The binder covered a patch of β-strands and neighbouring loops in the C-terminal part of its target, a beta/gamma crystallin-related protein from Prosthecobacter sp. It was a nanobody of 113 residues, numbered here sequentially, as is the target. Nothing was made or assayed, and every structure and binding effect described is a prediction.

Target sequence: MKLHHTLLLTLFGLLTLASCSGHLPNTSPAYYNPNCYANIYEDSDLHGEVVQIQGPASFSSLKHLKGRDWDSMISSIQTGPGCWLVLYKDKDFKDTSMVIGPNTTTAKLGEMDDEVESIKVFDRLP

Starting nanobody: QVQLQESGGGLVQPGGSLRLSCAASGTIFSLSAMGWYRQAPGKERELVASINSDGSTNYAESVEGRFTISRDNVKNTLYLQMNSLKPEDTAMYYCRDFNKFSWGQGTQVTVSS

A model of the two together, with the target as the first chain:
Amino acid sequence: MKLHHTLLLTLFGLLTLASCSGHLPNTSPAYYNPNCYANIYEDSDLHGEVVQIQGPASFSSLKHLKGRDWDSMISSIQTGPGCWLVLYKDKDFKDTSMVIGPNTTTAKLGEMDDEVESIKVFDRLP
Amino acid sequence: QVQLQESGGGLVQPGGSLRLSCAASGTIFSLSAMGWYRQAPGKERELVASINSDGSTNYAESVEGRFTISRDNVKNTLYLQMNSLKPEDTAMYYCRDFNKFSWGQGTQVTVSS
């Protein structure tokens, strides 16, 4: 018996699985809202490495975020149309906090620049 | 433990003004983003205004230009100045701390002739 399905499924399956690997947030609830996303940037003015986070979610630590350590590295942020962020200087949602509303480009984080260690992501008003 | 105490609500005529206060304790107030919420009978709580530790603010569209959020980091007090009040502003008003996400007991605002 010859297996004709292996070659075609492997390429599309891998790409689809990688796209849909469903990186669950490190907290509940585990559902997806396509309007609740934010792009976080390593450098100010939307420069440097970027990663997109999805909400609703809570990130009590940024040390293992999307395969990299983002602890104290965020310098700029863009929020999607359905996303509110609360940024914190310390892990576990402690210390100085800053709220960023939807559809907002925050090109400079000011006192929070390179200081963010935890984030809450809300798809409704916090 | 964070404790939040709202005051300053009452009965007022349309077009009138009130100033709400929220005294905070058990937190480092100057570090926390703070917000005012309201809940009308039969409605969900909604954010009315927020203010960050750096003083930057955000307002709901329904109150922008009429309400002003402010903070006094010496007195550990959050304020909401409400002008040009409308019957639709009738609600229980709550302050909230965005570090601990605590609620106060609320203060009632009633706008009625």
């Amino acid at each position: 018996m010859k297996l004709h399905h292996t070659l075609l499924l492997t390429l599309f399956g891998l790409l689809t699985l990688a796209s849909c690997s469903g990186h669950l947030p490190n907290t509940s609830p585990a559902y997806y809202n396509p309007n609740c996303y934010a792009n976080i940037y390593e450098d100010s003015d939307l420069h440097g490495e970027v990663v997109q986070i999805q909400g609703p979610a809570s990130f009590s630590s940024l040390k293992h975020l999307k395969g990299r350590d983002w602890d104290s590295m965020i310098s700029s942020i863009q929020t999607g149309p359905g996303c509110w962020l609360v940024l914190y200087k310390d892990k576990d949602f402690k210390d100085t906090s800053m709220v960023i509303g939807p559809n907002t480009t925050t090109a400079k984080l000011g006192e929070m620049d390179d200081e963010v260690e935890s984030i809450k992501v809300f798809d409704r008003l916090p | 433990q964070v404790q939040l105490q709202e005051s300053g609500g009452g009965l007022v005529q349309p077009g009138g003004s009130l100033r709400l206060s929220c005294a905070a304790s058990g937190t480092i107030f100057s570090l926390s983003a703070m917000g005012w919420y309201r809940q009308a009978p039969g409605k969900e709580r909604e954010l009315v205004a927020s203010i960050n530790s750096d003083g930057s603010t955000n307002y709901a569209e329904s109150v922008e230009g009429r309400f002003t959020i402010s903070r006094d980091n010496v007195k550990n007090t959050l304020y909401l100045q409400m002008n040009s009040l409308k019957p639709e502003d009738t609600a229980m008003y709550y302050c909230r701390d965005f570090n601990k996400f605590s609620w106060g007991q609320g203060t009632q605002v009633t706008v009625s002739s």

The first variant, Asn52Leu/Asn99Trp, was predicted to destabilize the complex greatly. Asn52 in CDR2 had hydrogen-bonded to the backbone of target Val99, and Asn99 in CDR3 to target Ser97 and the Asp95 backbone. Neither replacement reproduces an amide's hydrogen bonding, which may be why no reliable binding mode emerged. The starting design remained the current lead.

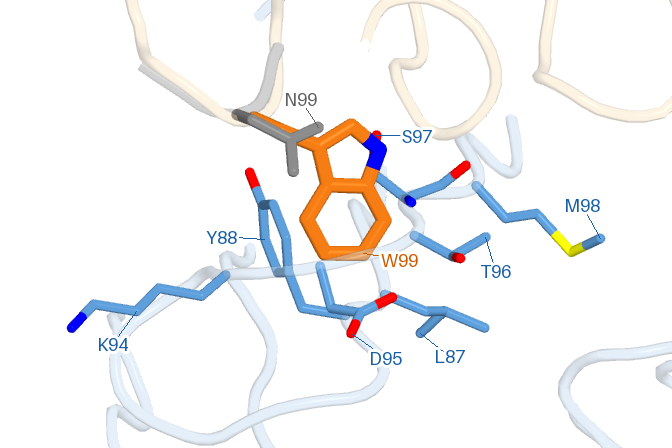
Asn99Trp overlaid on the earlier pose near target Asp95 and Ser97, with the old side chain gray, the new orange and target residues blue. The close-ups each come from a single predicted structure, whose polar contacts are dashed; the discussion ignores those that don't recur across predictions.

With Ala33Ile/Asn58Tyr, computed binding went down sharply. Ala33 in CDR1 had lain against target Ser97, hydrogen-bonding to it through its own backbone, while Asn58 in CDR2 rested on target Trp84. The variant could not be placed with confidence; added bulk at either site may have held the surfaces apart.

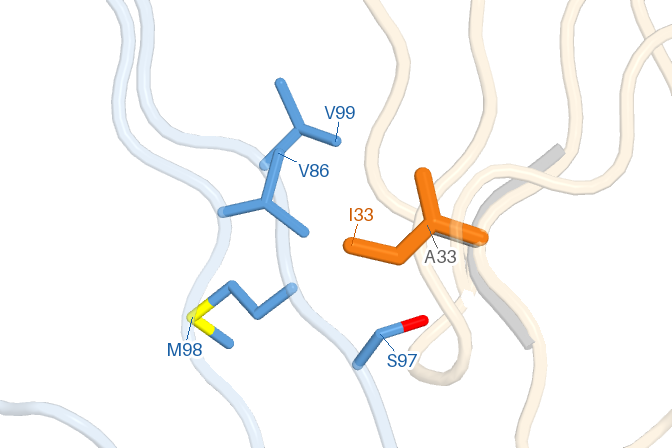
Ala33Ile overlaid on the earlier pose, by target Ser97 and Val99.

The predicted effect of Leu31Ile/Phe98Met was negative. Leu31 in CDR1 had touched target Thr96 and paired backbone to backbone with Ser97, and Phe98 in CDR3 had met target Val99 and Pro126. Both mutations preserved hydrophobicity, yet the pose became uncertain, suggesting that shape also mattered.

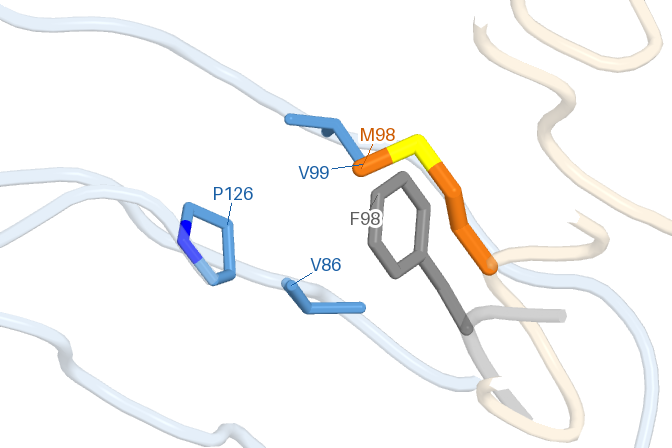
Phe98Met with target Val86, Val99 and Pro126.

For Tyr59Trp/Phe101Met, computed binding went up. In CDR3, Phe101 had leaned on target Lys120, whereas Met101 reached target Phe122, an aromatic partner well suited to a flexible thioether. Binder Phe98 also gained contact with target Val86. Position 59 in CDR2 made no lasting contact in either form, but its contribution could not be separated. This variant became the current lead.

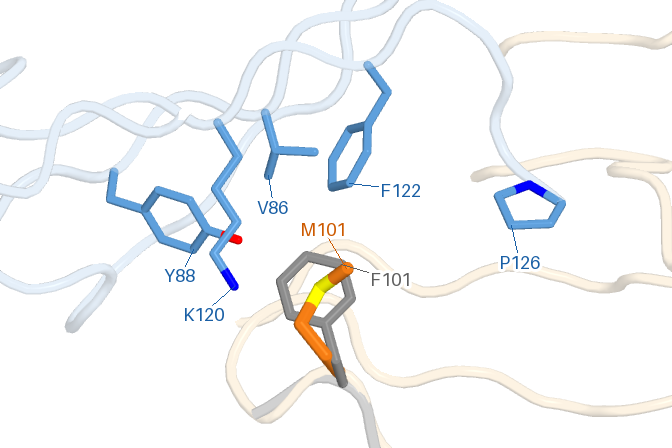
Phe101Met with target Lys120 and Phe122.

Leu31Phe/Ala33Phe had a strongly negative predicted effect. In the current lead, Leu31 lay against target Asp95, and both CDR1 residues bonded to target Ser97 through their backbones. Such bonds require close approach, which the rings may have prevented; no dependable pose was found.

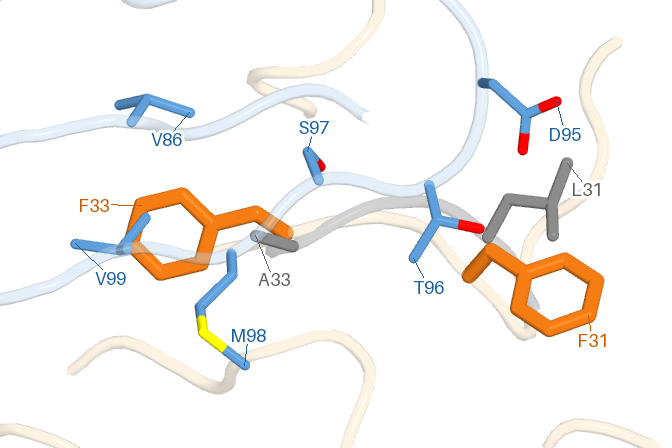
Leu31Phe/Ala33Phe overlaid on the earlier pose, along target Asp95 to Val99.

Leu31Phe/Asn58Lys was predicted to destabilize the complex severely. Besides touching target Trp84, binder Asn58 now hydrogen-bonded to the target backbone at Val99 and Gly101. Lysine is longer, charged and unable to accept a hydrogen bond, but the unresolved pose could equally have reflected the ring in CDR1.

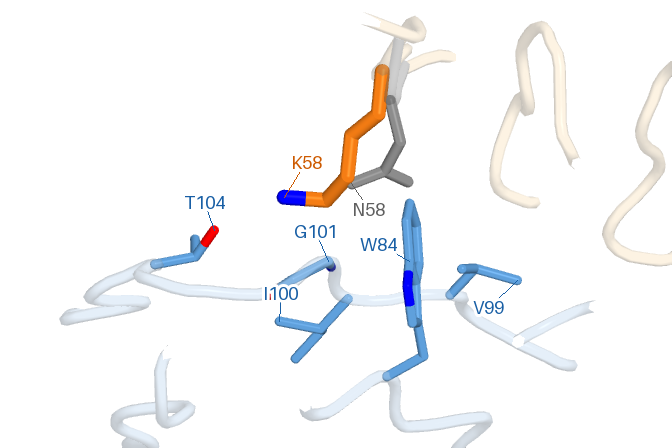
Asn58Lys overlaid on the earlier pose, near target Trp84, Val99 and Gly101.

Computed binding also fell steeply with Leu31Phe/Asn99Asp. Aspartate keeps the shape of binder Asn99 but loses its donor group, and would bring a negative charge close to target Asp95. That was a plausible liability, although the model gave no trustworthy arrangement and Phe31 again confounded the comparison.

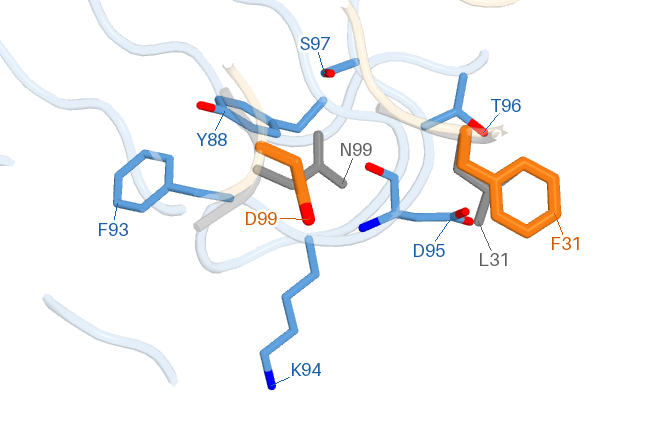
Leu31Phe/Asn99Asp near target Asp95 and Ser97.

Ser50Thr/Phe98Arg produced a large negative predicted effect. Ser50 in CDR2 had only grazed target Val99, while binder Phe98 sat against target Val86 and Val99 and bonded through its backbone to Tyr88. Burying a charge among valines would be costly, a likely reason why the variant found no settled position.

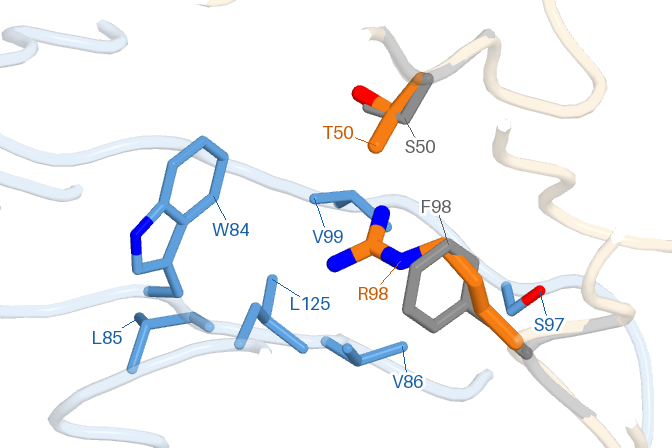
Ser50Thr/Phe98Arg overlaid on the earlier pose, by target Val86 and Val99.

Leu31Gln/Ala33Val sent computed binding far down, leaving the pose undetermined. Both mutations altered the CDR1 segment that held target Ser97. Even valine may have been too large in place of alanine, though the longer polar side chain at 31 could also have contributed.

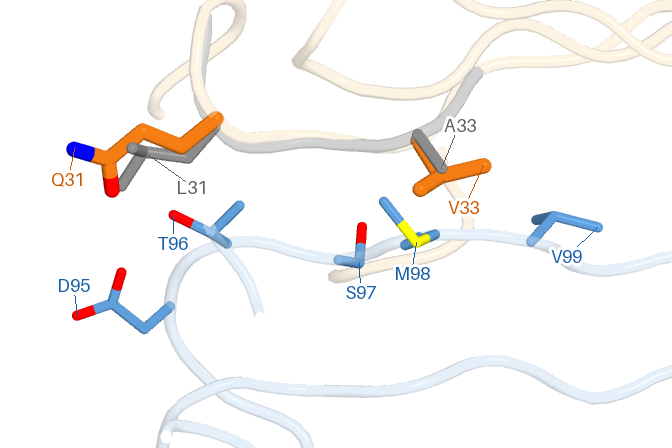
Leu31Gln/Ala33Val overlaid on the earlier pose, along target Asp95 to Val99.

The single mutation Ser32Arg was predicted to destabilize the complex markedly. Ser32 had merely brushed target Ser97, but it lay between the CDR1 residues whose backbones bonded there. With arginine no convincing pose remained, suggesting that this slight contact concealed little tolerance for a long, charged side chain.

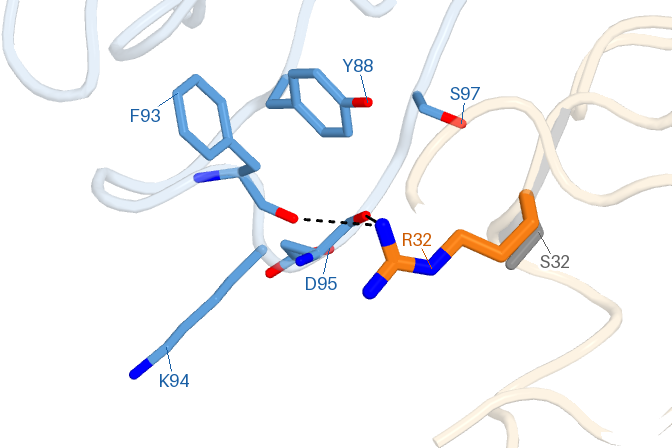
Ser32Arg near target Lys94, Asp95 and Ser97.

Ser53Pro had a positive predicted effect. This CDR2 position gave up a hydrogen bond to target Glu111 and instead rested against target Thr96. An exposed hydrogen bond is often worth little because water competes for it, and proline may have offered both nonpolar contact and a stiffer loop. The mutation was carried into the current lead.

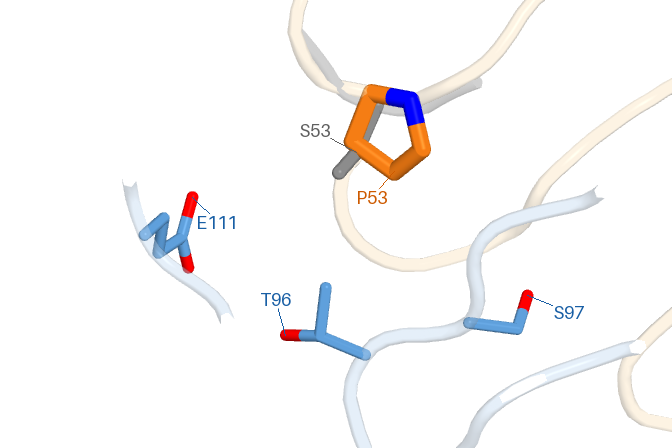
Ser53Pro with target Thr96 and Glu111.

With Ala33Lys/Arg96Phe, computed binding dropped heavily. Arg96 in CDR3 had hydrogen-bonded to the backbone of the target's terminal Pro126, which a phenyl ring cannot do. Lysine meanwhile put length and charge where binder Ala33 had fitted against target Ser97. Without a credible pose, the two effects could not be distinguished.

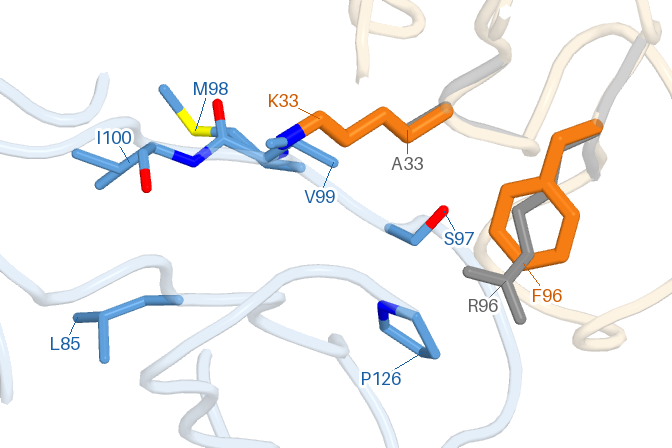
Ala33Lys/Arg96Phe overlaid on the earlier pose, with target Ser97 and Pro126.

The predicted effect of Arg96Tyr/Phe98Ile was strongly negative, and the binding mode was again indeterminate. Binder Phe98 had by now been in contact with target Val86, Val99 and Leu125. Isoleucine may have filled that hydrophobic patch poorly, or a rigid ring at binder position 96 may have crowded the target's terminus.

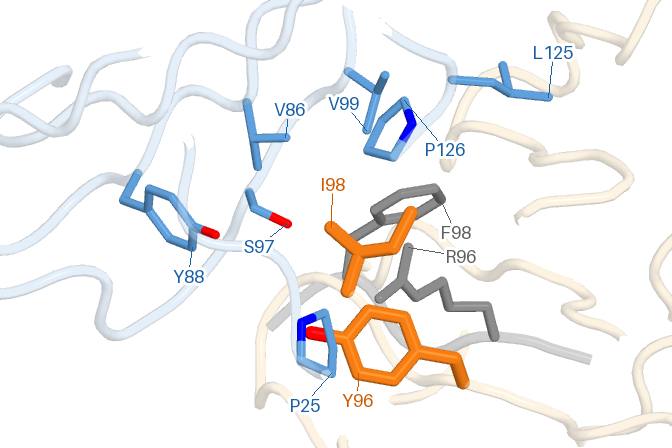
Arg96Tyr/Phe98Ile near target Val86, Val99, Leu125 and Pro126.

Asn58Gln/Phe98Asp was predicted to destabilize the complex substantially, and the nanobody adopted a different pose. Binder Gln58 left the target's Trp84 region for its Ser58, Phe59 and Ser60, while binder Asp98 hydrogen-bonded to target Ser58 and formed a salt bridge with Lys120. These polar contacts apparently did not repay the loss of the original hydrophobic fit.

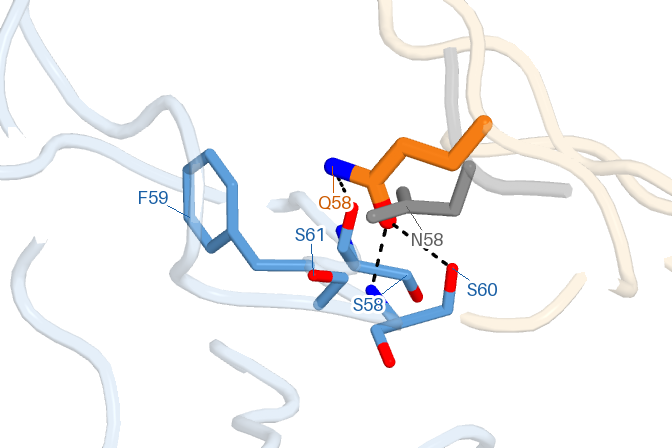
Asn58Gln by target Ser58, Phe59 and Ser60, with the old binder overlaid on the new pose.

Leu31Thr/Arg96Met was predicted to stabilize the complex. Thr31 retained the contact with target Thr96 and the backbone pairing with Ser97; threonine is compact and favors extended backbones. Met96 lost the arginine's hydrogen bond and only skimmed target Pro126, but the framework gained contacts with target Arg124 through Glu44 and the backbone of Arg45. Removing a positive charge may have eased that approach, though neither mutation was examined alone. Both entered the current lead.

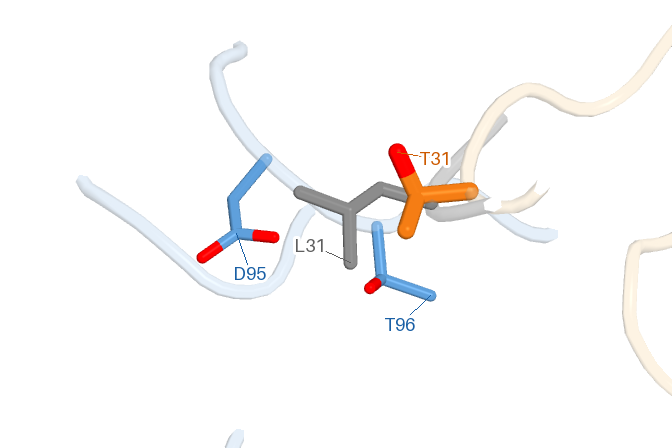
Leu31Thr beside target Asp95 and Thr96.

Ile28Thr/Lys100Gly left computed binding essentially unchanged. Neither position, in CDR1 and CDR3 respectively, engaged the target consistently before or after mutation, which fitted the neutral result. The current lead was retained.

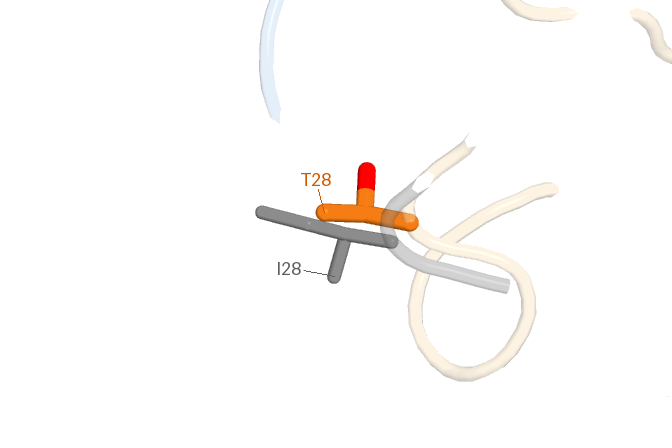
Ile28Thr, with no target residue near enough to be drawn.

For Asn99Tyr/Met101Phe, computed binding went down. Tyr99 lay against target Lys94 but lacked the asparagine's hydrogen bonds to Asp95 and Ser97. The restored Phe101 touched target Lys120, Phe122 and Pro126. Its broader contact brought no net benefit, perhaps because of the lost polar bonds or because methionine fitted better.

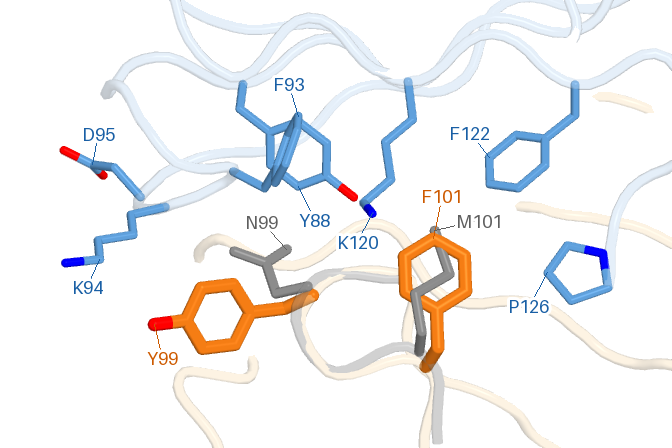
Asn99Tyr/Met101Phe with target Lys94, Asp95, Lys120 and Phe122.

Thr31Phe/Asn99Leu had a large negative predicted effect. Phe31 kept the backbone pairing with target Ser97 but lost contact with Thr96. Leu99 nestled among target Tyr88, Lys94, Asp95 and Ser97, and binder Ala33 gained contact with target Met98. This new packing seemingly could not offset the missing amide hydrogen bonds, a poor fit at position 31, or both.

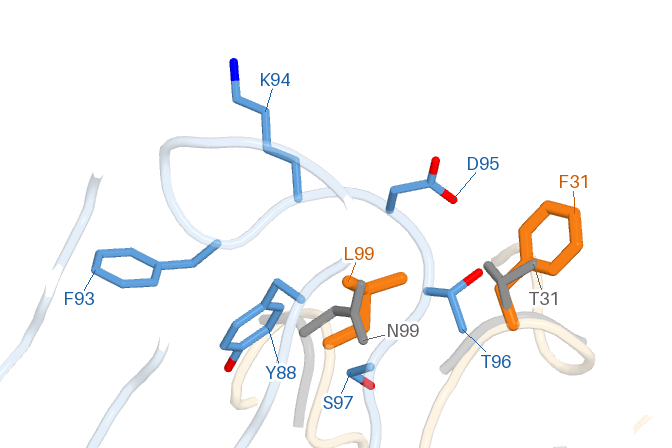
Thr31Phe/Asn99Leu near target Tyr88 and Lys94 to Ser97.

The best design overall therefore carried Leu31Thr/Ser53Pro/Tyr59Trp/Arg96Met/Phe101Met. Its predicted binding was far better than that of the starting nanobody, and its interface was modelled with confidence.

Final nanobody: QVQLQESGGGLVQPGGSLRLSCAASGTIFSTSAMGWYRQAPGKERELVASINPDGSTNWAESVEGRFTISRDNVKNTLYLQMNSLKPEDTAMYYCMDFNKMSWGQGTQVTVSS

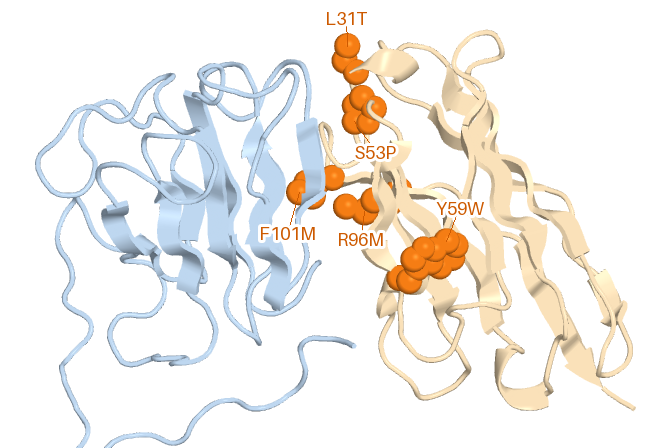
The final complex, with the target pale blue, the binder pale orange and the side chains that differ from the start as orange spheres.

The predictions favored a binder that hydrogen-bonded closely along the target from Asp95 to Gly101. In CDR1, this meant compact residues, Thr31, Ser32 and Ala33, opposite target Thr96 and Ser97. Asparagines at binder positions 52, 58 and 99 supplied short amides that reached the target backbone, and proline was preferred to serine at 53.

Beside that polar seam, the favored designs covered hydrophobic surface: binder Phe98 on target Val86, Val99 and Leu125, and Met101 on target Phe122. The framework took part too, with Leu47 against target Trp84 and Leu125, Tyr37 and Trp103 against target Pro126, and Glu44 in a salt bridge with target Arg124, an arrangement seen with a neutral methionine at binder position 96.

The predictions argued against arginine at binder position 32, anything larger than alanine at 33, aromatic rings at 31 or 96, and replacement of Phe98 or the interface asparagines. Only the warning at 32 rested on a single mutation; the others came from paired changes and were correspondingly less certain.